The starting design is a 63-residue minibinder that lays two helices against a largely helical surface of its target, the flagellar protein FliJ from Fervidobacterium thailandense.

Target: MGFRLEKLLSLKIKEEEVIKHALVSIRLKISELEDEIERSEAYRNEIEQELRIGSVPGAQLSFLLYIKKLQERYIEFLKNKLSGLRSQEEKILAQYLEKRAERKSLEKLKERYVQRELLQMDRKERILIDEIALQRFVRRGERMG

Starting binder: MSEKTKKLLAQKAAIKALYEAGLEYLKAFSKENKEGGKKGRKALDAIYNKIMESIDEDLEANQ

This is the structural model for those sequences.
Amino acid sequence: MGFRLEKLLSLKIKEEEVIKHALVSIRLKISELEDEIERSEAYRNEIEQELRIGSVPGAQLSFLLYIKKLQERYIEFLKNKLSGLRSQEEKILAQYLEKRAERKSLEKLKERYVQRELLQMDRKERILIDEIALQRFVRRGERMG
Amino acid sequence: MSEKTKKLLAQKAAIKALYEAGLEYLKAFSKENKEGGKKGRKALDAIYNKIMESIDEDLEANQ
Repeated sequence: MGFRLEKLLSLKIKEEEVIKHALVSIRLKISELEDEIERSEAYRNEIEQELRIGSVPGAQLSFLLYIKKLQERYIEFLKNKLSGLRSQEEKILAQYLEKRAERKSLEKLKERYVQRELLQMDRKERILIDEIALQRFVRRGERMG
Repeated sequence: MSEKTKKLLAQKAAIKALYEAGLEYLKAFSKENKEGGKKGRKALDAIYNKIMESIDEDLEANQ
């Protein structure tokens, strides 16, 4: 295996790790945002239940309707942000899978090269062993002769 | 200036205008119920601050 192939594999491993860390990071942000949306929807549902329970005074009714509307705008804003993050995650995932495939291809090439080197070394060792055995046979024949 | 930055700044201005309108509704509500008005102010401020913090985070990330 060539020195350049080892350096290239090392580079691809590092590139893959950088992208993997970015993927983990954005997935954490997505999870946090999903949790905030869930909490925000629960709060809106609480406001809706207060509105349904009954005789809410006029100014309190107006304020609760306004707060509900503001909370709904917040939820919409968060959902739009989540959609953007999921689109970004898809791009990062595609990049990660590409770099992983590149790294695996280089690892396969290295594996084949190492297997060829081992077979060549084994063949050379067998030739040496046969030469030693032949020398011992010839030397024994010379003494008898 | 990026389009994303223009959008975020516009959203920030719109949320501030809604907050100011909410304060007017809260004035009327507080006259009818002082304790409800205090809780309402806390709720309004909490929502406003959450939205503004999230927009500010997006603005910083866009740098």

The binder's first helix runs along the target from Phe77 to Ala59, passing Tyr66 and Phe63. Its second covers target Ile67, Leu70 and Tyr74 and forms salt bridges with Glu36 and Lys81. All structures and effects on binding here are computed, and none has been tested experimentally.

## Variant 1: Gln11Met

What happens when binder Gln11, in the first helix, becomes nonpolar?

Result: Gln11Met is predicted to be harmless, with no real gain. Methionine rests on target Phe77 as glutamine does, so a greasier side chain apparently adds little. The starting design remains the running best.

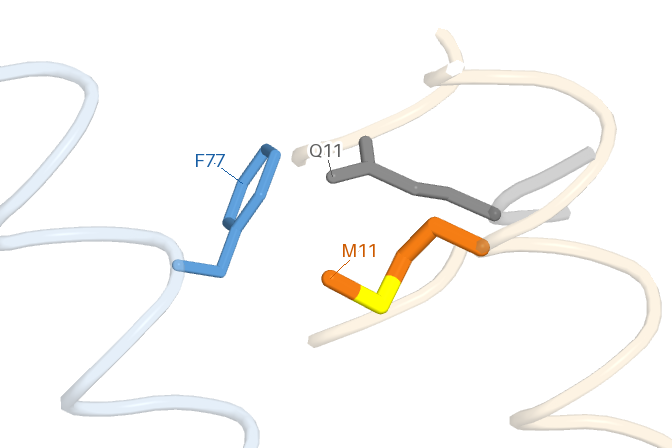
Gln11Met beside target Phe77, with the old side chain gray, the new one orange and target residues blue. Throughout, dashed lines are the polar contacts of just the one model drawn; the description keeps to bonds found in a majority of the models.

## Variant 2: Asn33Ser and Glu57Trp

How does the binder fare with Asn33Ser in the loop and Glu57Trp in the second helix?

Result: The pair comes out level in the prediction and is dropped. Neither residue at 33 holds a lasting contact. Glu57 only grazes target Lys81, and the bulky tryptophan merely brushes Lys29 and Lys81.

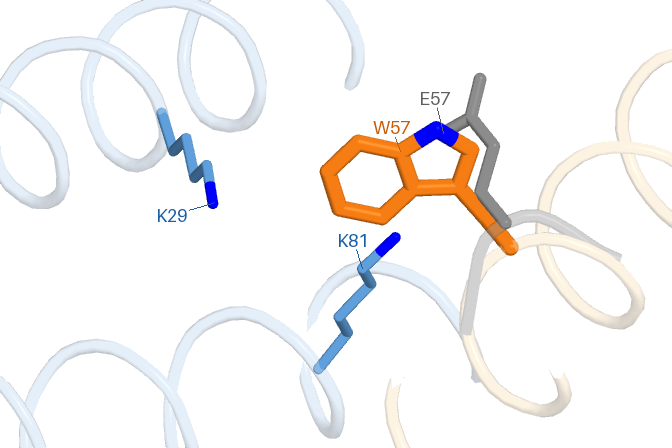
Glu57Trp with target Lys29 and Lys81.

## Variant 3: Asp58Asn

What does removing the charge from binder Asp58 do?

Result: Asp58Asn is predicted to be harmful. Aspartate lies against target Lys81 and forms a salt bridge with it, whereas the variant has no reliable placement. Asparagine is similar in size but neutral, suggesting that the charge matters. Asp58 stays.

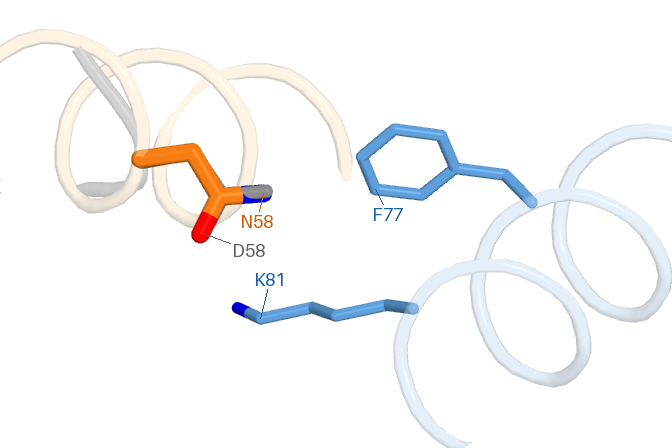
Asp58Asn, laid onto the earlier design's pose, with target Phe77 and Lys81.

## Variant 4: Glu32Leu

How does leucine compare with binder Glu32, at the end of the first helix?

Result: Glu32Leu comes out behind in the prediction and is discarded. Glutamate touches target Ala59 and hydrogen-bonds to its backbone, which leucine's side chain cannot do, and the variant's pose is uncertain. Yet Gln11Met loses that bond harmlessly, so the bond alone is an incomplete explanation.

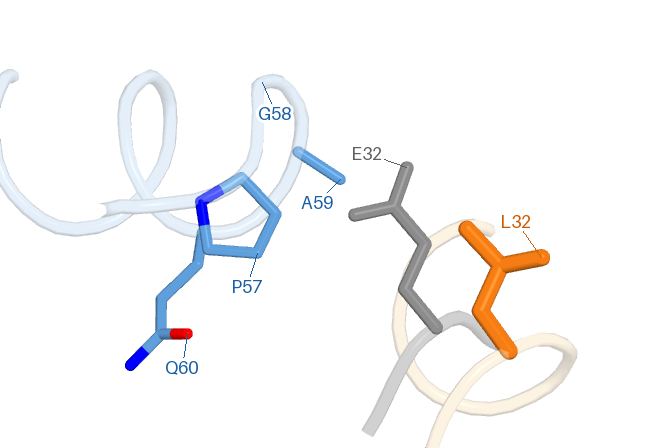
Glu32Leu with target Pro57, Gly58, Ala59 and Gln60.

## Variant 5: Leu26Phe

What follows from making binder Leu26 aromatic?

Result: The prediction marks Leu26Phe as harmful, so leucine stays. It nestles against target Phe63, while the variant finds no dependable pose. A broad, rigid ring may fit this spot poorly.

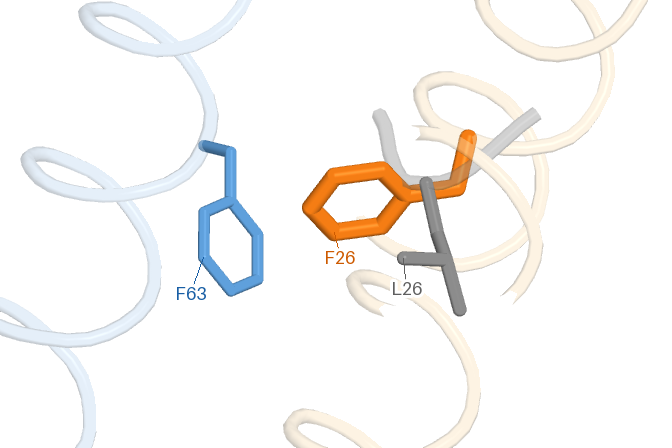
Leu26Phe with target Phe63.

## Variant 6: Phe29His

What about exchanging one ring for another at binder position 29?

Result: Phe29His falls behind in the prediction and is set aside. Phenylalanine covers target Ala59, Gln60 and Phe63; with histidine, the binder cannot be placed confidently. The smaller, more polar ring probably suits this mostly nonpolar patch less well.

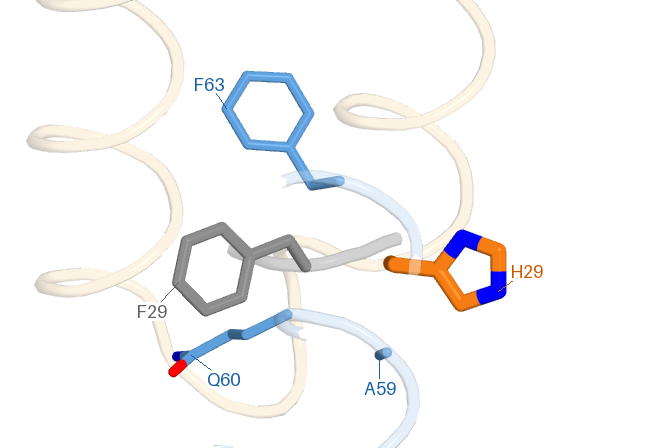
Phe29His with target Ala59, Gln60 and Phe63.

## Variant 7: Ile51Arg

How does arginine fare in place of binder Ile51, in the second helix?

Result: Ile51Arg is predicted to be harmful and is not kept. Isoleucine leans on target Tyr74, but the variant yields no trustworthy pose. A long, charged side chain may be hard to accommodate there.

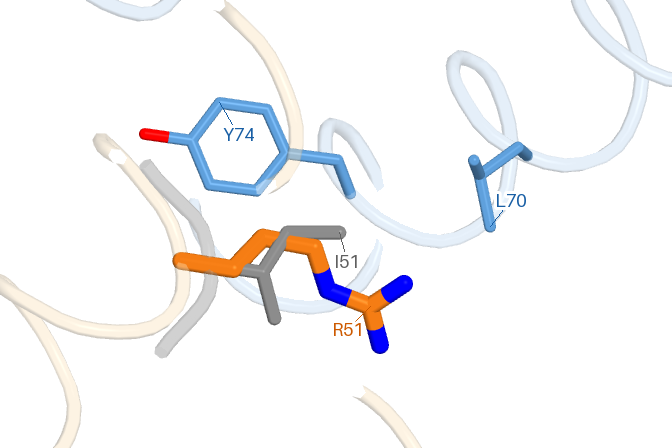
Ile51Arg with target Leu70 and Tyr74.

## Variant 8: Gln11Glu

What happens when binder position 11 takes a negative charge?

Result: Gln11Glu comes out far ahead in the prediction and becomes the running best. Where glutamine rests on target Phe77, glutamate forms a salt bridge with Arg73. Binder Leu8 now meets Phe77, Ile15 meets Arg73 and Ala21 meets Tyr66, although Glu32 and Ser54 lose hydrogen bonds. Since neutral methionine brings no gain, charge pairing is the likely cause.

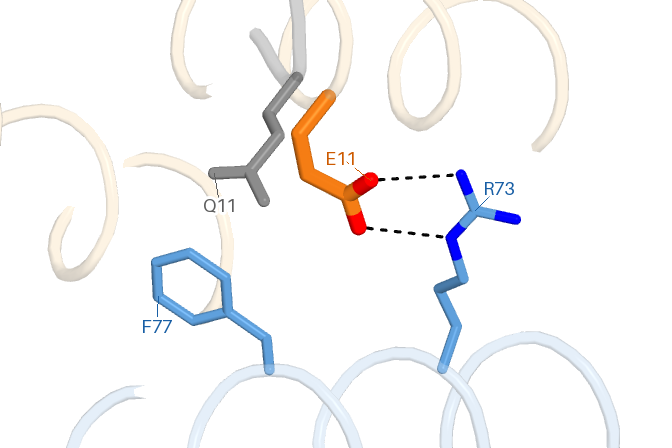
Gln11Glu with target Arg73 and Phe77.

## Variant 9: Tyr25Ser

What does shrinking binder Tyr25 to serine do?

Result: Tyr25Ser is predicted to be helpful and joins the running best. Serine touches the same target residues as tyrosine: Ser62, Phe63 and Tyr66. Binder Ile47 trades target Tyr43 for Tyr74, and Leu18 leaves Tyr66. Less bulk may ease the fit, but the contacts do not clearly explain the gain.

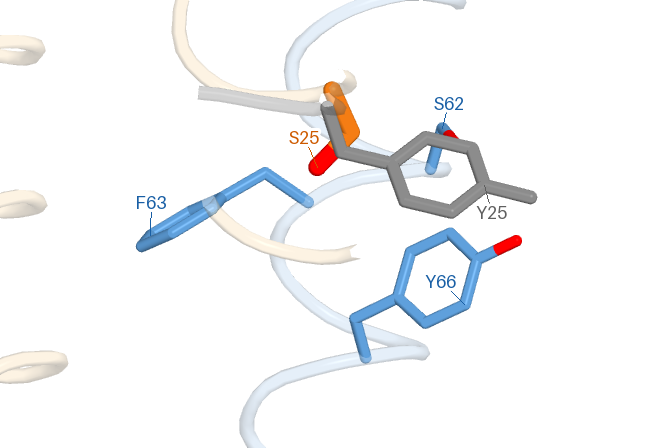
Tyr25Ser with target Ser62, Phe63 and Tyr66.

## Variant 10: Leu44Ala

And what does shrinking binder Leu44, in the second helix, do?

Result: Leu44Ala comes out behind in the prediction, so leucine stays. In the running best it presses against target Phe63, whereas alanine only skims Tyr66, Ile67 and Leu70. Binder Ile15, Ala21 and Ser25 also lose contacts, suggesting that leucine's bulk helps seat both helices.

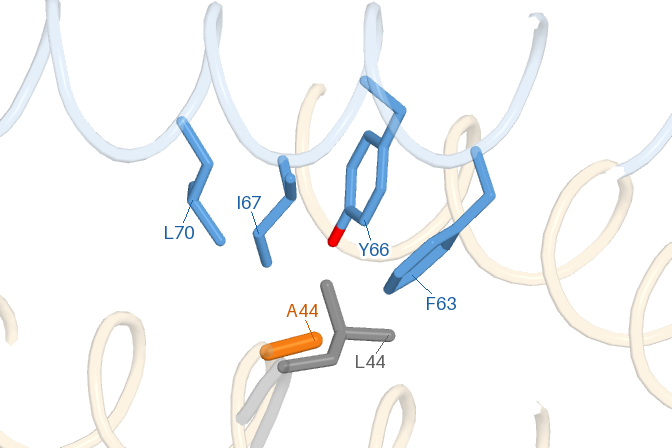
Leu44Ala with target Phe63, Tyr66, Ile67 and Leu70.

## Variant 11: Ala21Lys and Ile51Ala

What happens with Ala21Lys in the binder's first helix and Ile51Ala in its second?

Result: Together they are predicted to be helpful, and both enter the running best. Lysine keeps alanine's contact with target Tyr66. Ala51 retains Tyr74 but gives up isoleucine's contact with Leu70. Meanwhile binder Leu44 gains Ile67 and Leu70, and Glu11 gains Phe77. The helices may settle differently, but neither change can be credited alone.

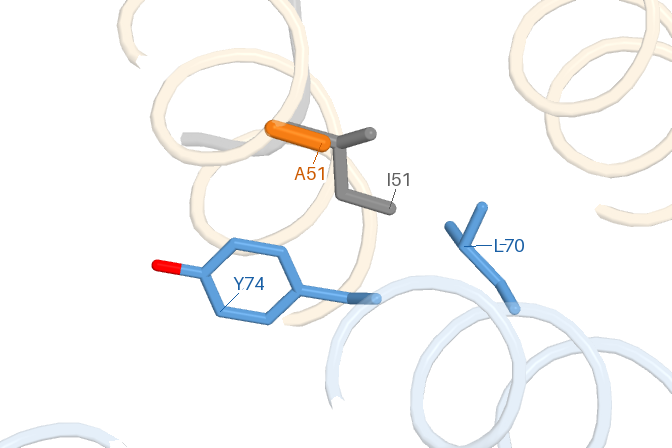
Ile51Ala with target Leu70 and Tyr74.

## Variant 12: Lys21Gln

How does neutral glutamine compare with binder Lys21?

Result: Lys21Gln draws level in the prediction, and lysine is retained. Both lie against target Tyr66, which binder Ser25 also touches in this variant. The positive charge appears dispensable.

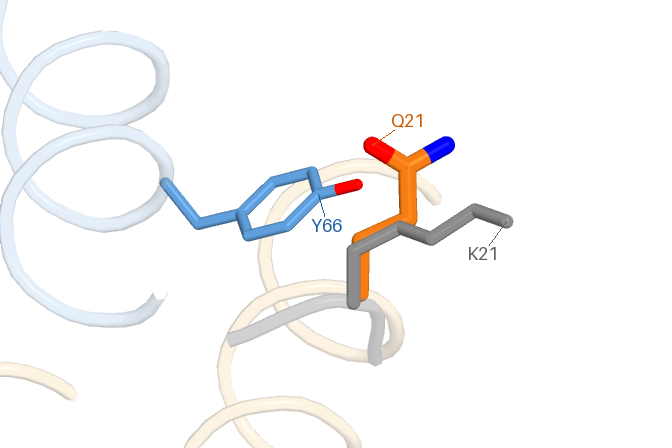
Lys21Gln with target Tyr66.

## Variant 13: Ser54Arg

What does a long, basic side chain do at binder position 54?

Result: Ser54Arg is predicted to be harmless, but no better, and is dropped. Serine hydrogen-bonds to target Lys81. Arginine instead forms a salt bridge with the target's Glu32, hydrogen-bonds to Tyr74 and lies against Tyr74, Phe77 and Leu78. However, binder Leu8 leaves Phe77 and Glu57 loses its salt bridge to Lys81, so gains and losses may cancel.

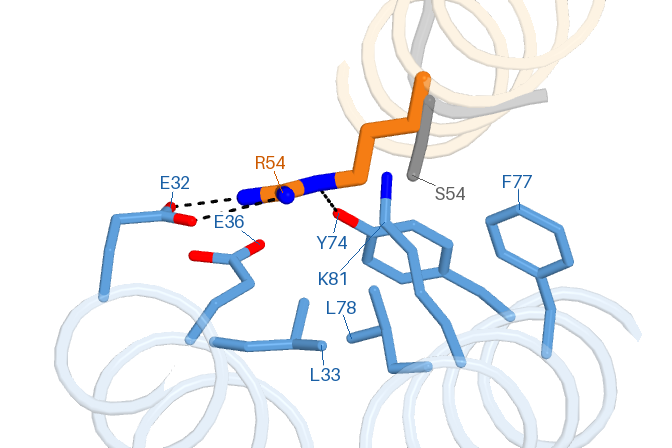
Ser54Arg with target Glu32, Tyr74, Phe77, Leu78 and Lys81.

## Variant 14: Leu26Met

How does methionine fare at binder position 26?

Result: Leu26Met makes no real difference in the prediction, so leucine remains. Both meet target Phe63. A flexible nonpolar chain seems to fit where phenylalanine, tried in the starting design, does not.

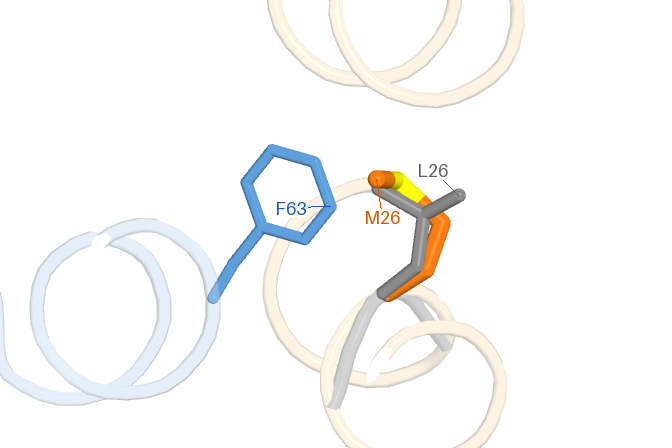
Leu26Met with target Phe63.

## Variant 15: Glu57Ile

What follows from making binder Glu57 nonpolar?

Result: Glu57Ile comes out about even in the prediction and is not adopted. Glutamate's salt bridge with target Lys81 disappears, and isoleucine makes no stable contact. Neighboring Asp58 still pairs with that lysine, which may be enough.

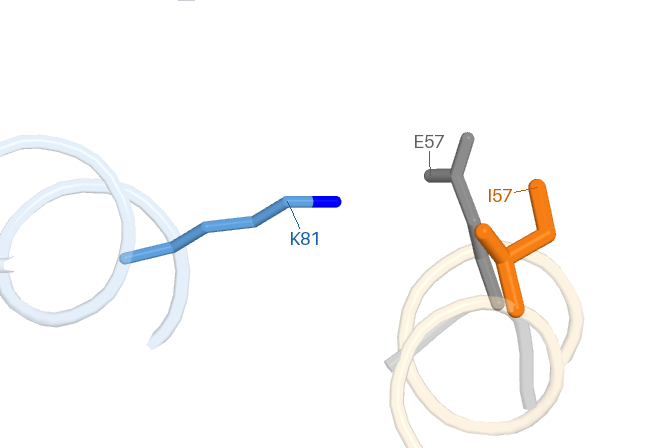
Glu57Ile with target Lys81.

## Variant 16: Ala28Asn

What does a polar side chain do at binder position 28?

Result: Ala28Asn is predicted to be harmless, without benefit, and alanine stays. Both residues just graze target Ala59, suggesting a peripheral position.

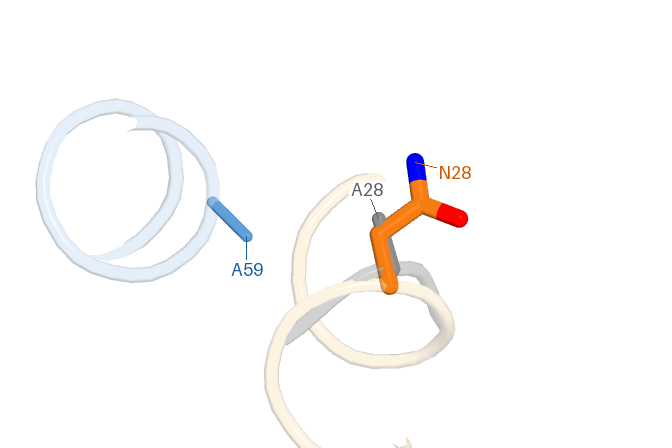
Ala28Asn with target Ala59.

## The overall best design

The best design is variant 11, carrying Gln11Glu, Ala21Lys, Tyr25Ser and Ile51Ala. It comes out far ahead of the start in the prediction, with a confidently modeled interface.

Final binder: MSEKTKKLLAEKAAIKALYEKGLESLKAFSKENKEGGKKGRKALDAIYNKAMESIDEDLEANQ

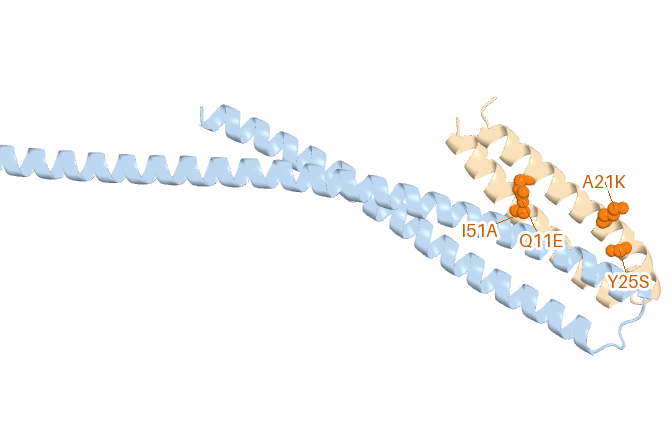
The final complex, with the target pale blue, the binder pale orange and side chains that differ from the start as orange spheres.

## What this target wants

The predictions favor nonpolar packing flanked by charge pairs. Binder Leu26, Phe29 and Leu44 gather around target Phe63, while Ile15, Leu18 and Ile47 cover Leu70, and Leu8 and Ile55 meet Phe77. Acidic side chains are favored at binder 11, facing Arg73, and at 58, facing Lys81. Binder Lys50 pairs with target Glu36, though it is never varied.

Serine is preferred to tyrosine at binder 25, and alanine suits 51 alongside lysine or glutamine at 21. Methionine is tolerated at 26, and the substitutions tried at 28, 33, 54 and 57 bring no net change. The predictions argue against phenylalanine at 26, histidine at 29, leucine at 32, alanine at 44, arginine at 51 and neutral asparagine at 58.